# Nanobody changes at the surface of a DUF6036 protein

How can a binder cover hydrophobic side chains and exposed backbone when glutamates and arginines lie right beside them? That is the problem posed by this site on a DUF6036 domain-containing protein from Microbacteriaceae. Every structure here is modelled, so each effect on binding is a prediction rather than a measurement.

Target: MTRFDRDGLEQGLRQLIPKLRTRGGRSGLRIVGGAALALRYFDRESTVDIDAHPIGDAKQVLAAGRAVSLENGWPDDWLNDLAAGFIPEYGATRVEWETIYDDGEVVIQVASAEAMLVMKLRANRPGRDDTDIAKLMALCGIASVSEAEELYESYYAGEVLPDRAIRMVTHILAVGIPAVPPRPPAADLG

Starting nanobody: QVQLVESGGGLVQAGGSLRLSCAASGFPFSLSIMAWFRRAPGKEREFVAYITIFGSITEYTDSVKGRFTISRDHAKNTVSLQMNSLRPEDTAVYYCAKLAYVGDTDPDYWGQGTRVTVSA

Numbering is sequential along each chain. Every change is in the binder, and each candidate is compared with the parent, the best design so far.

## T52F

Problem: Is T52F predicted to outperform the parent at binding?

Solution: No, it underperforms. In CDR2, T52 rests against target G141, where the lack of a side chain allows a close approach. Phenylalanine is probably too bulky, although the candidate has no reliable pose to confirm this.

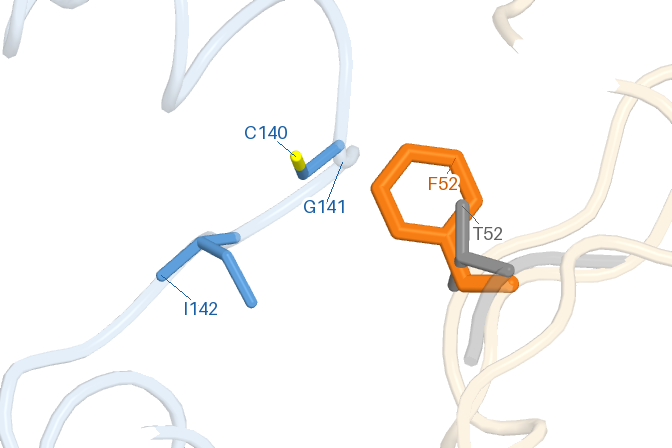
T52F overlaid on the parent's pose, with the old side chain gray, the new one orange, and target C140, G141 and I142 blue. The close-ups each come from a single predicted structure, whose polar contacts are dashed; the discussion ignores those that don't recur across predictions.

## D108Q

Problem: What does D108Q do to the predicted strength of the complex?

Solution: It strengthens it, and this candidate becomes the parent. In CDR3, D108 forms a salt bridge with target R40 but also lies near the negative E98. Neutral glutamine gives up the bridge and only grazes E98, while binder D104 loses its bridge to target R183. Relief of repulsion plausibly outweighs these losses.

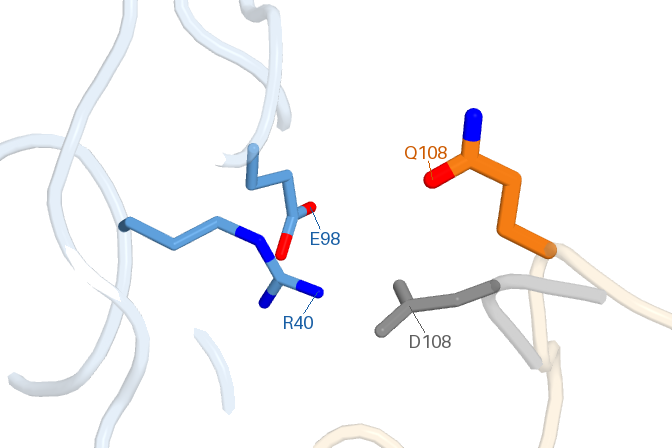
D108Q beside target R40 and E98.

## F54Q

Problem: A candidate should bind at least as well as the parent. Is F54Q expected to clear that bar?

Solution: No, it falls far short. The CDR2 ring lies against target I142, E147, E150 and L151. Glutamine offers less nonpolar surface to this patch, which may explain why no dependable complex emerges.

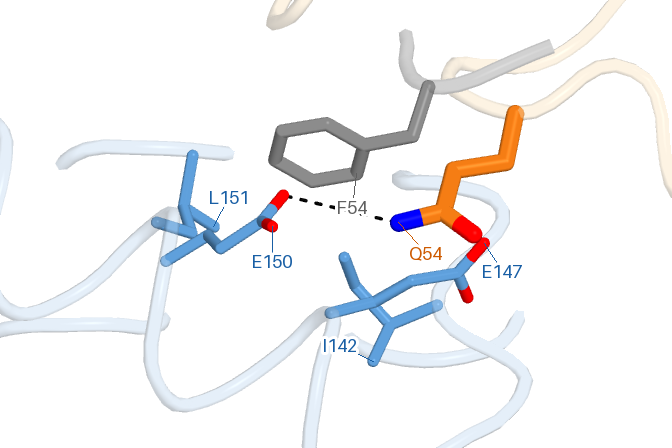
F54Q among target I142, E147, E150 and L151.

## L31H and V102L

Problem: Is modelled complex formation favoured or disfavoured by L31H with V102L?

Solution: Disfavoured. L31 in CDR1 contacts target T93, S154 and Y155. V102 in CDR3 nestles against target L139 and V180 and makes a backbone-to-backbone hydrogen bond with L139. Histidine adds polarity and leucine adds length, but the pose is uncertain and their effects cannot be separated here.

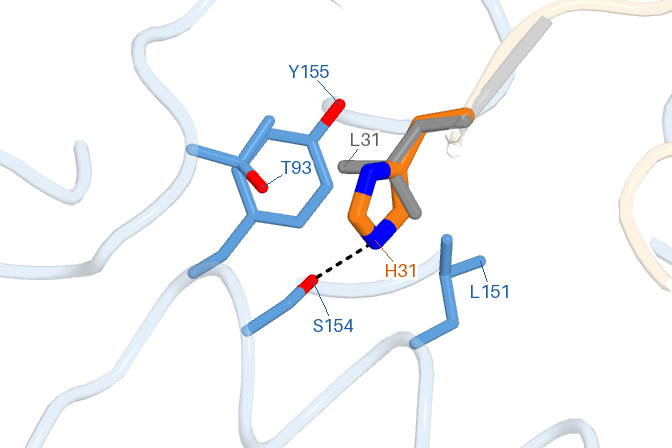
L31H near target T93, L151, S154 and Y155.

## L31H and F54I

Problem: Would you keep or drop L31H with F54I?

Solution: Drop it; predicted binding suffers greatly, with no convincing pose. The changes disturb both the leucine against target Y155 and the ring against target I142 and L151. Isoleucine is hydrophobic but lacks a broad, flat face, so shape may matter, though histidine may share the blame.

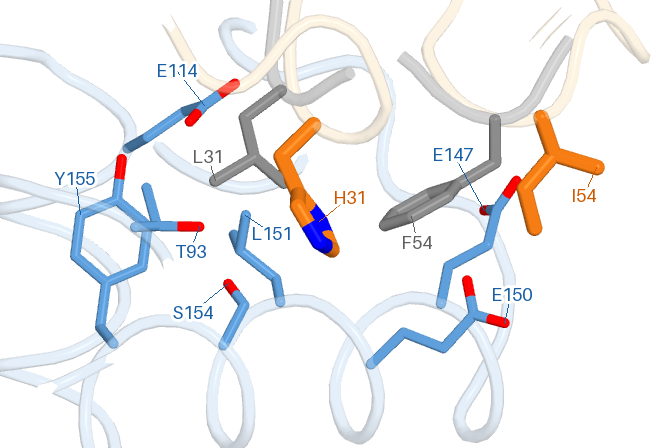
L31H and F54I with target T93, E114, E147, E150, L151, S154 and Y155.

## I57R and V102P

Problem: Does I57R with V102P enhance predicted binding?

Solution: No, it sharply reduces it, leaving the binder's placement unresolved. I57 in CDR2 touches target A143, and arginine puts a long, charged chain there. Proline at 102 removes the backbone NH and could disrupt pairing with target L139. Either change could be responsible.

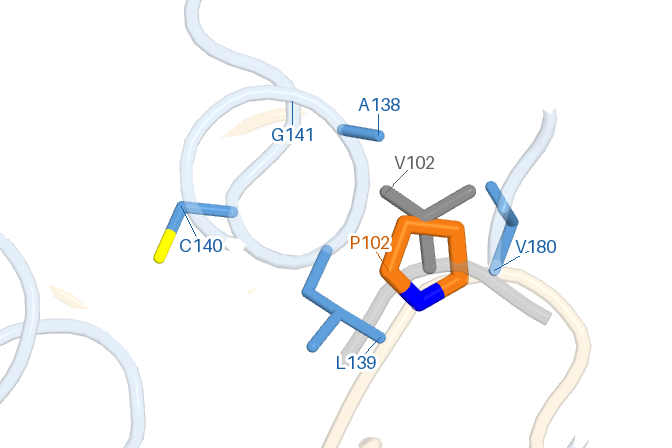
V102P overlaid on the parent's pose, beside target A138 through G141 and V180.

## F54N

Problem: Is F54N computed to outperform the parent?

Solution: No, it underperforms badly. No trustworthy pose results, but asparagine seems too short and polar to replace a ring covering target I142 and L151.

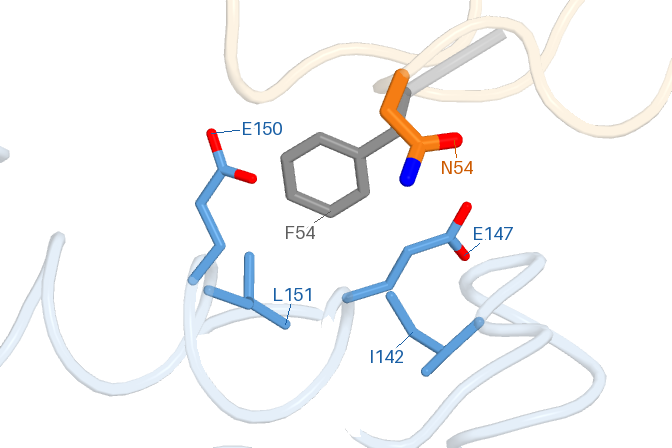
F54N overlaid on the parent's pose, with target I142, E147, E150 and L151.

## P28N

Problem: What does P28N do to the modelled strength of the complex?

Solution: It strengthens it, and the change is carried forward. P28 in CDR1 leans on target T93 and E96. Asparagine keeps that packing and hydrogen bonds to target E96 and the backbone of R94. Its own backbone, now with the NH that proline lacks, also bonds to E96. These gains apparently outweigh lost packing between binder I53 and target E114.

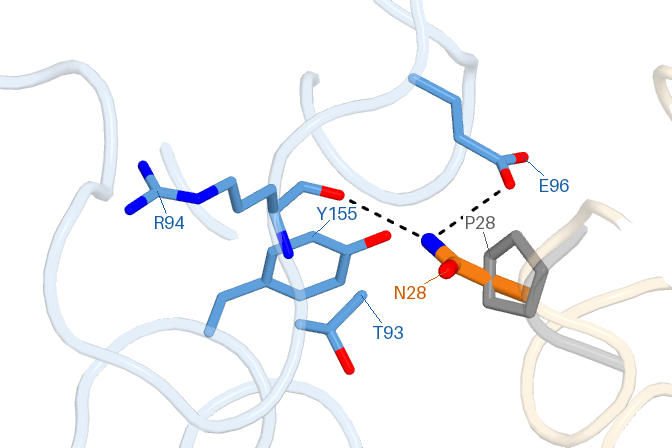
P28N beside target T93, R94, E96 and Y155.

## I53T

Problem: Does I53T at least match the parent's predicted binding?

Solution: No, it falls far short and has no reliable pose. I53 in CDR2 only brushes target C140, so its contacts do not explain so large a loss.

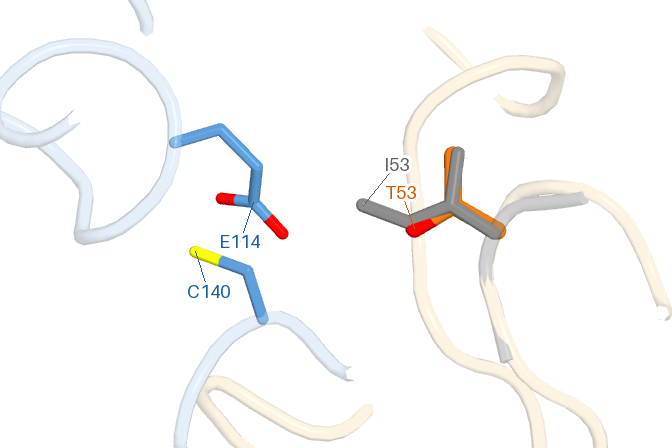
I53T near target E114 and C140.

## N28D

Problem: Is complex formation expected to be favoured or disfavoured by N28D?

Solution: Disfavoured. Aspartate keeps the backbone hydrogen bond to target E96 but loses asparagine's other bonds and packing, although binder I53 regains target E114. Repulsion from E96 is a likely cause.

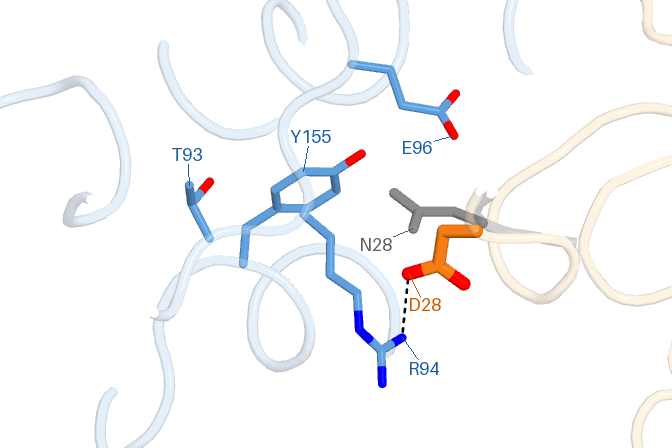
N28D beside target T93, R94, E96 and Y155.

## N28E and T52N

Problem: Would you keep or drop N28E with T52N?

Solution: Drop it; computed binding suffers heavily. Glutamate brings negative charge toward target E96, while asparagine alters the close fit at target G141. Both may contribute, but no dependable pose shows how.

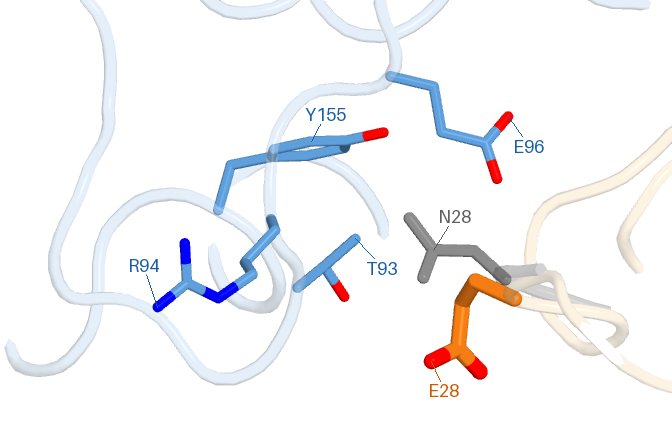
N28E near target T93, R94, E96 and Y155.

## Y101T and D106Q

Problem: Does Y101T with D106Q enhance predicted binding?

Solution: Yes, greatly, and both CDR3 changes enter the parent. Threonine retains tyrosine's packing against target Y41 and L139 but gives up its packing and hydrogen bond with R183. D106 only grazes target R183, and Q106 has no lasting contact.

Elsewhere, binder D104 gains a salt bridge with target R40, while binder K98 loses one with target E96. The loop may settle better with less bulk and charge, but neither change can be credited alone.

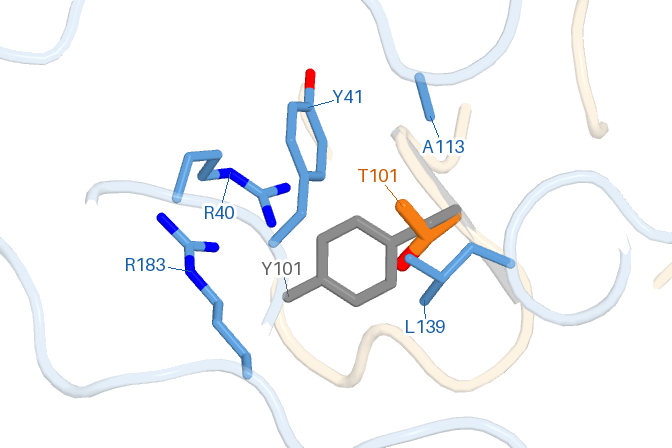
Y101T among target R40, Y41, A113, L139 and R183.

## F54N

Problem: With CDR3 altered, is F54N predicted to outperform the parent?

Solution: No, it again underperforms badly. Asparagine hydrogen bonds to target E150, but the ring's packing disappears. In CDR1, N28 loses its bond to target E96, and L31 loses target L151 and Y155. New contacts from binder I53 to target E147 and binder Q108 to target E96 do not compensate. The ring may therefore help seat the neighbouring loop too.

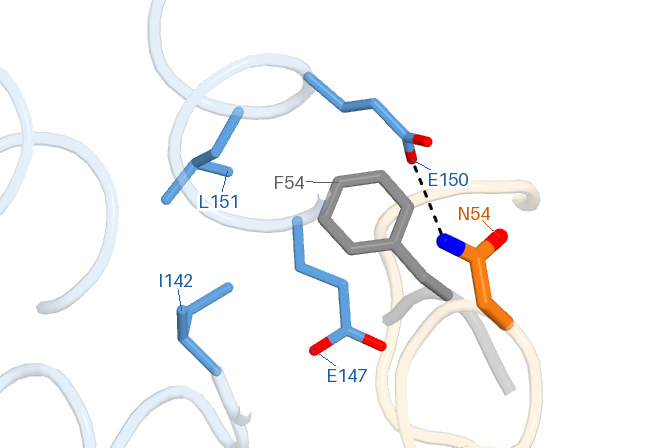
F54N among target I142, E147, E150 and L151.

## N28S

Problem: What does N28S do to the computed strength of the complex?

Solution: It weakens it. In this parent, N28 retains only its backbone hydrogen bond to target E96. Serine keeps that and adds a side-chain bond to E96, so the contacts do not account for the decline.

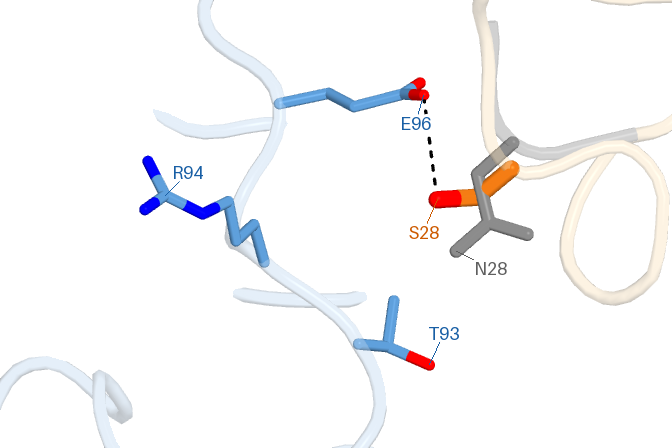
N28S beside target T93, R94 and E96.

## T52I and A100L

Problem: Is T52I with A100L expected to bind at least as well as the parent?

Solution: No, it falls far short, with no settled pose. T52 sits against target G141, while A100 in CDR3 lightly touches target R40, E98, A113 and E114. Larger hydrophobic side chains could crowd either spot or cut charged groups off from water.

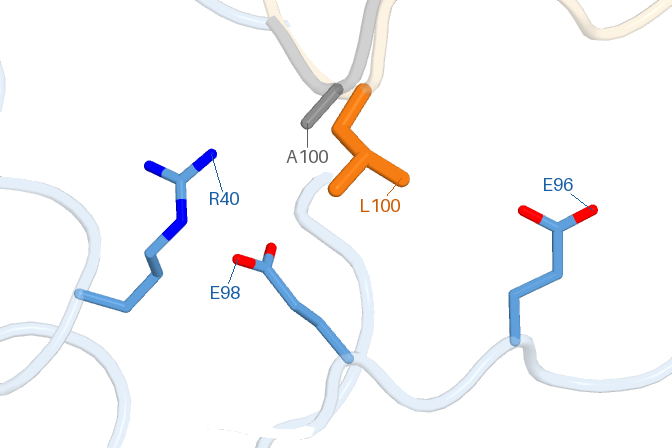
A100L near target R40, E96 and E98.

## L31H

Problem: Is predicted complex formation favoured or disfavoured by L31H alone?

Solution: Disfavoured. Histidine contacts and hydrogen bonds to target T93 and E114, but abandons leucine's packing against L151, S154 and Y155. Covering that helix appears to be worth more than the new polar contacts.

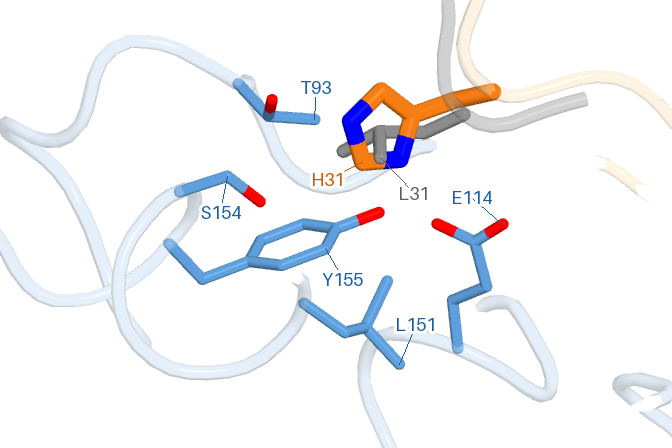
L31H among target T93, E114, L151, S154 and Y155.

## What this target wants from a binder

The best design carries P28N, Y101T, D106Q and D108Q, and is predicted to bind far better than the start, with a confidently modelled interface.

Final nanobody: QVQLVESGGGLVQAGGSLRLSCAASGFNFSLSIMAWFRRAPGKEREFVAYITIFGSITEYTDSVKGRFTISRDHAKNTVSLQMNSLRPEDTAVYYCAKLATVGDTQPQYWGQGTRVTVSA

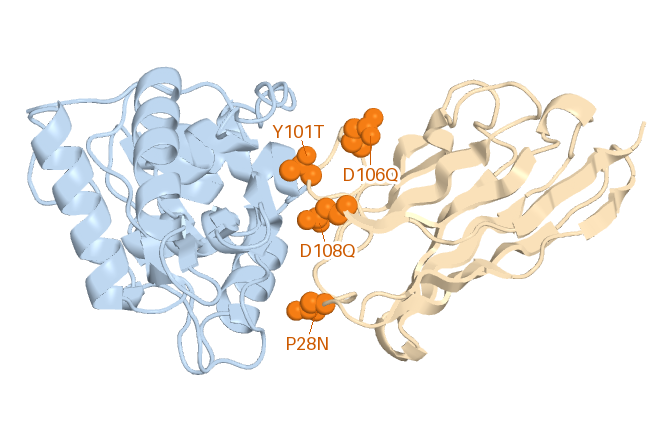
The final complex, with the target pale blue, the binder pale orange and the changed side chains as orange spheres.

The predictions favour hydrophobic packing around target L151, supplied by an aromatic ring at binder position 54 and leucine at 31. Nearby, they favour compact T52 against target G141 and retention of I53. Binder I33, S56 and I57 also make contacts, though none is tested alone. At 28, asparagine is the preferred residue among those tried, with its backbone bonded to target E96.

In CDR3, the favoured arrangement has V102 paired with the backbone of target L139, T101 against target Y41 and L139, and D104 bridging to target R40, with neutral glutamines at 106 and 108.

The predictions argue against acidic residues at 28 and 108, which face target glutamates, against bulk at 52, and against polar replacements at 31, 53 and 54, even when these bring a new hydrogen bond.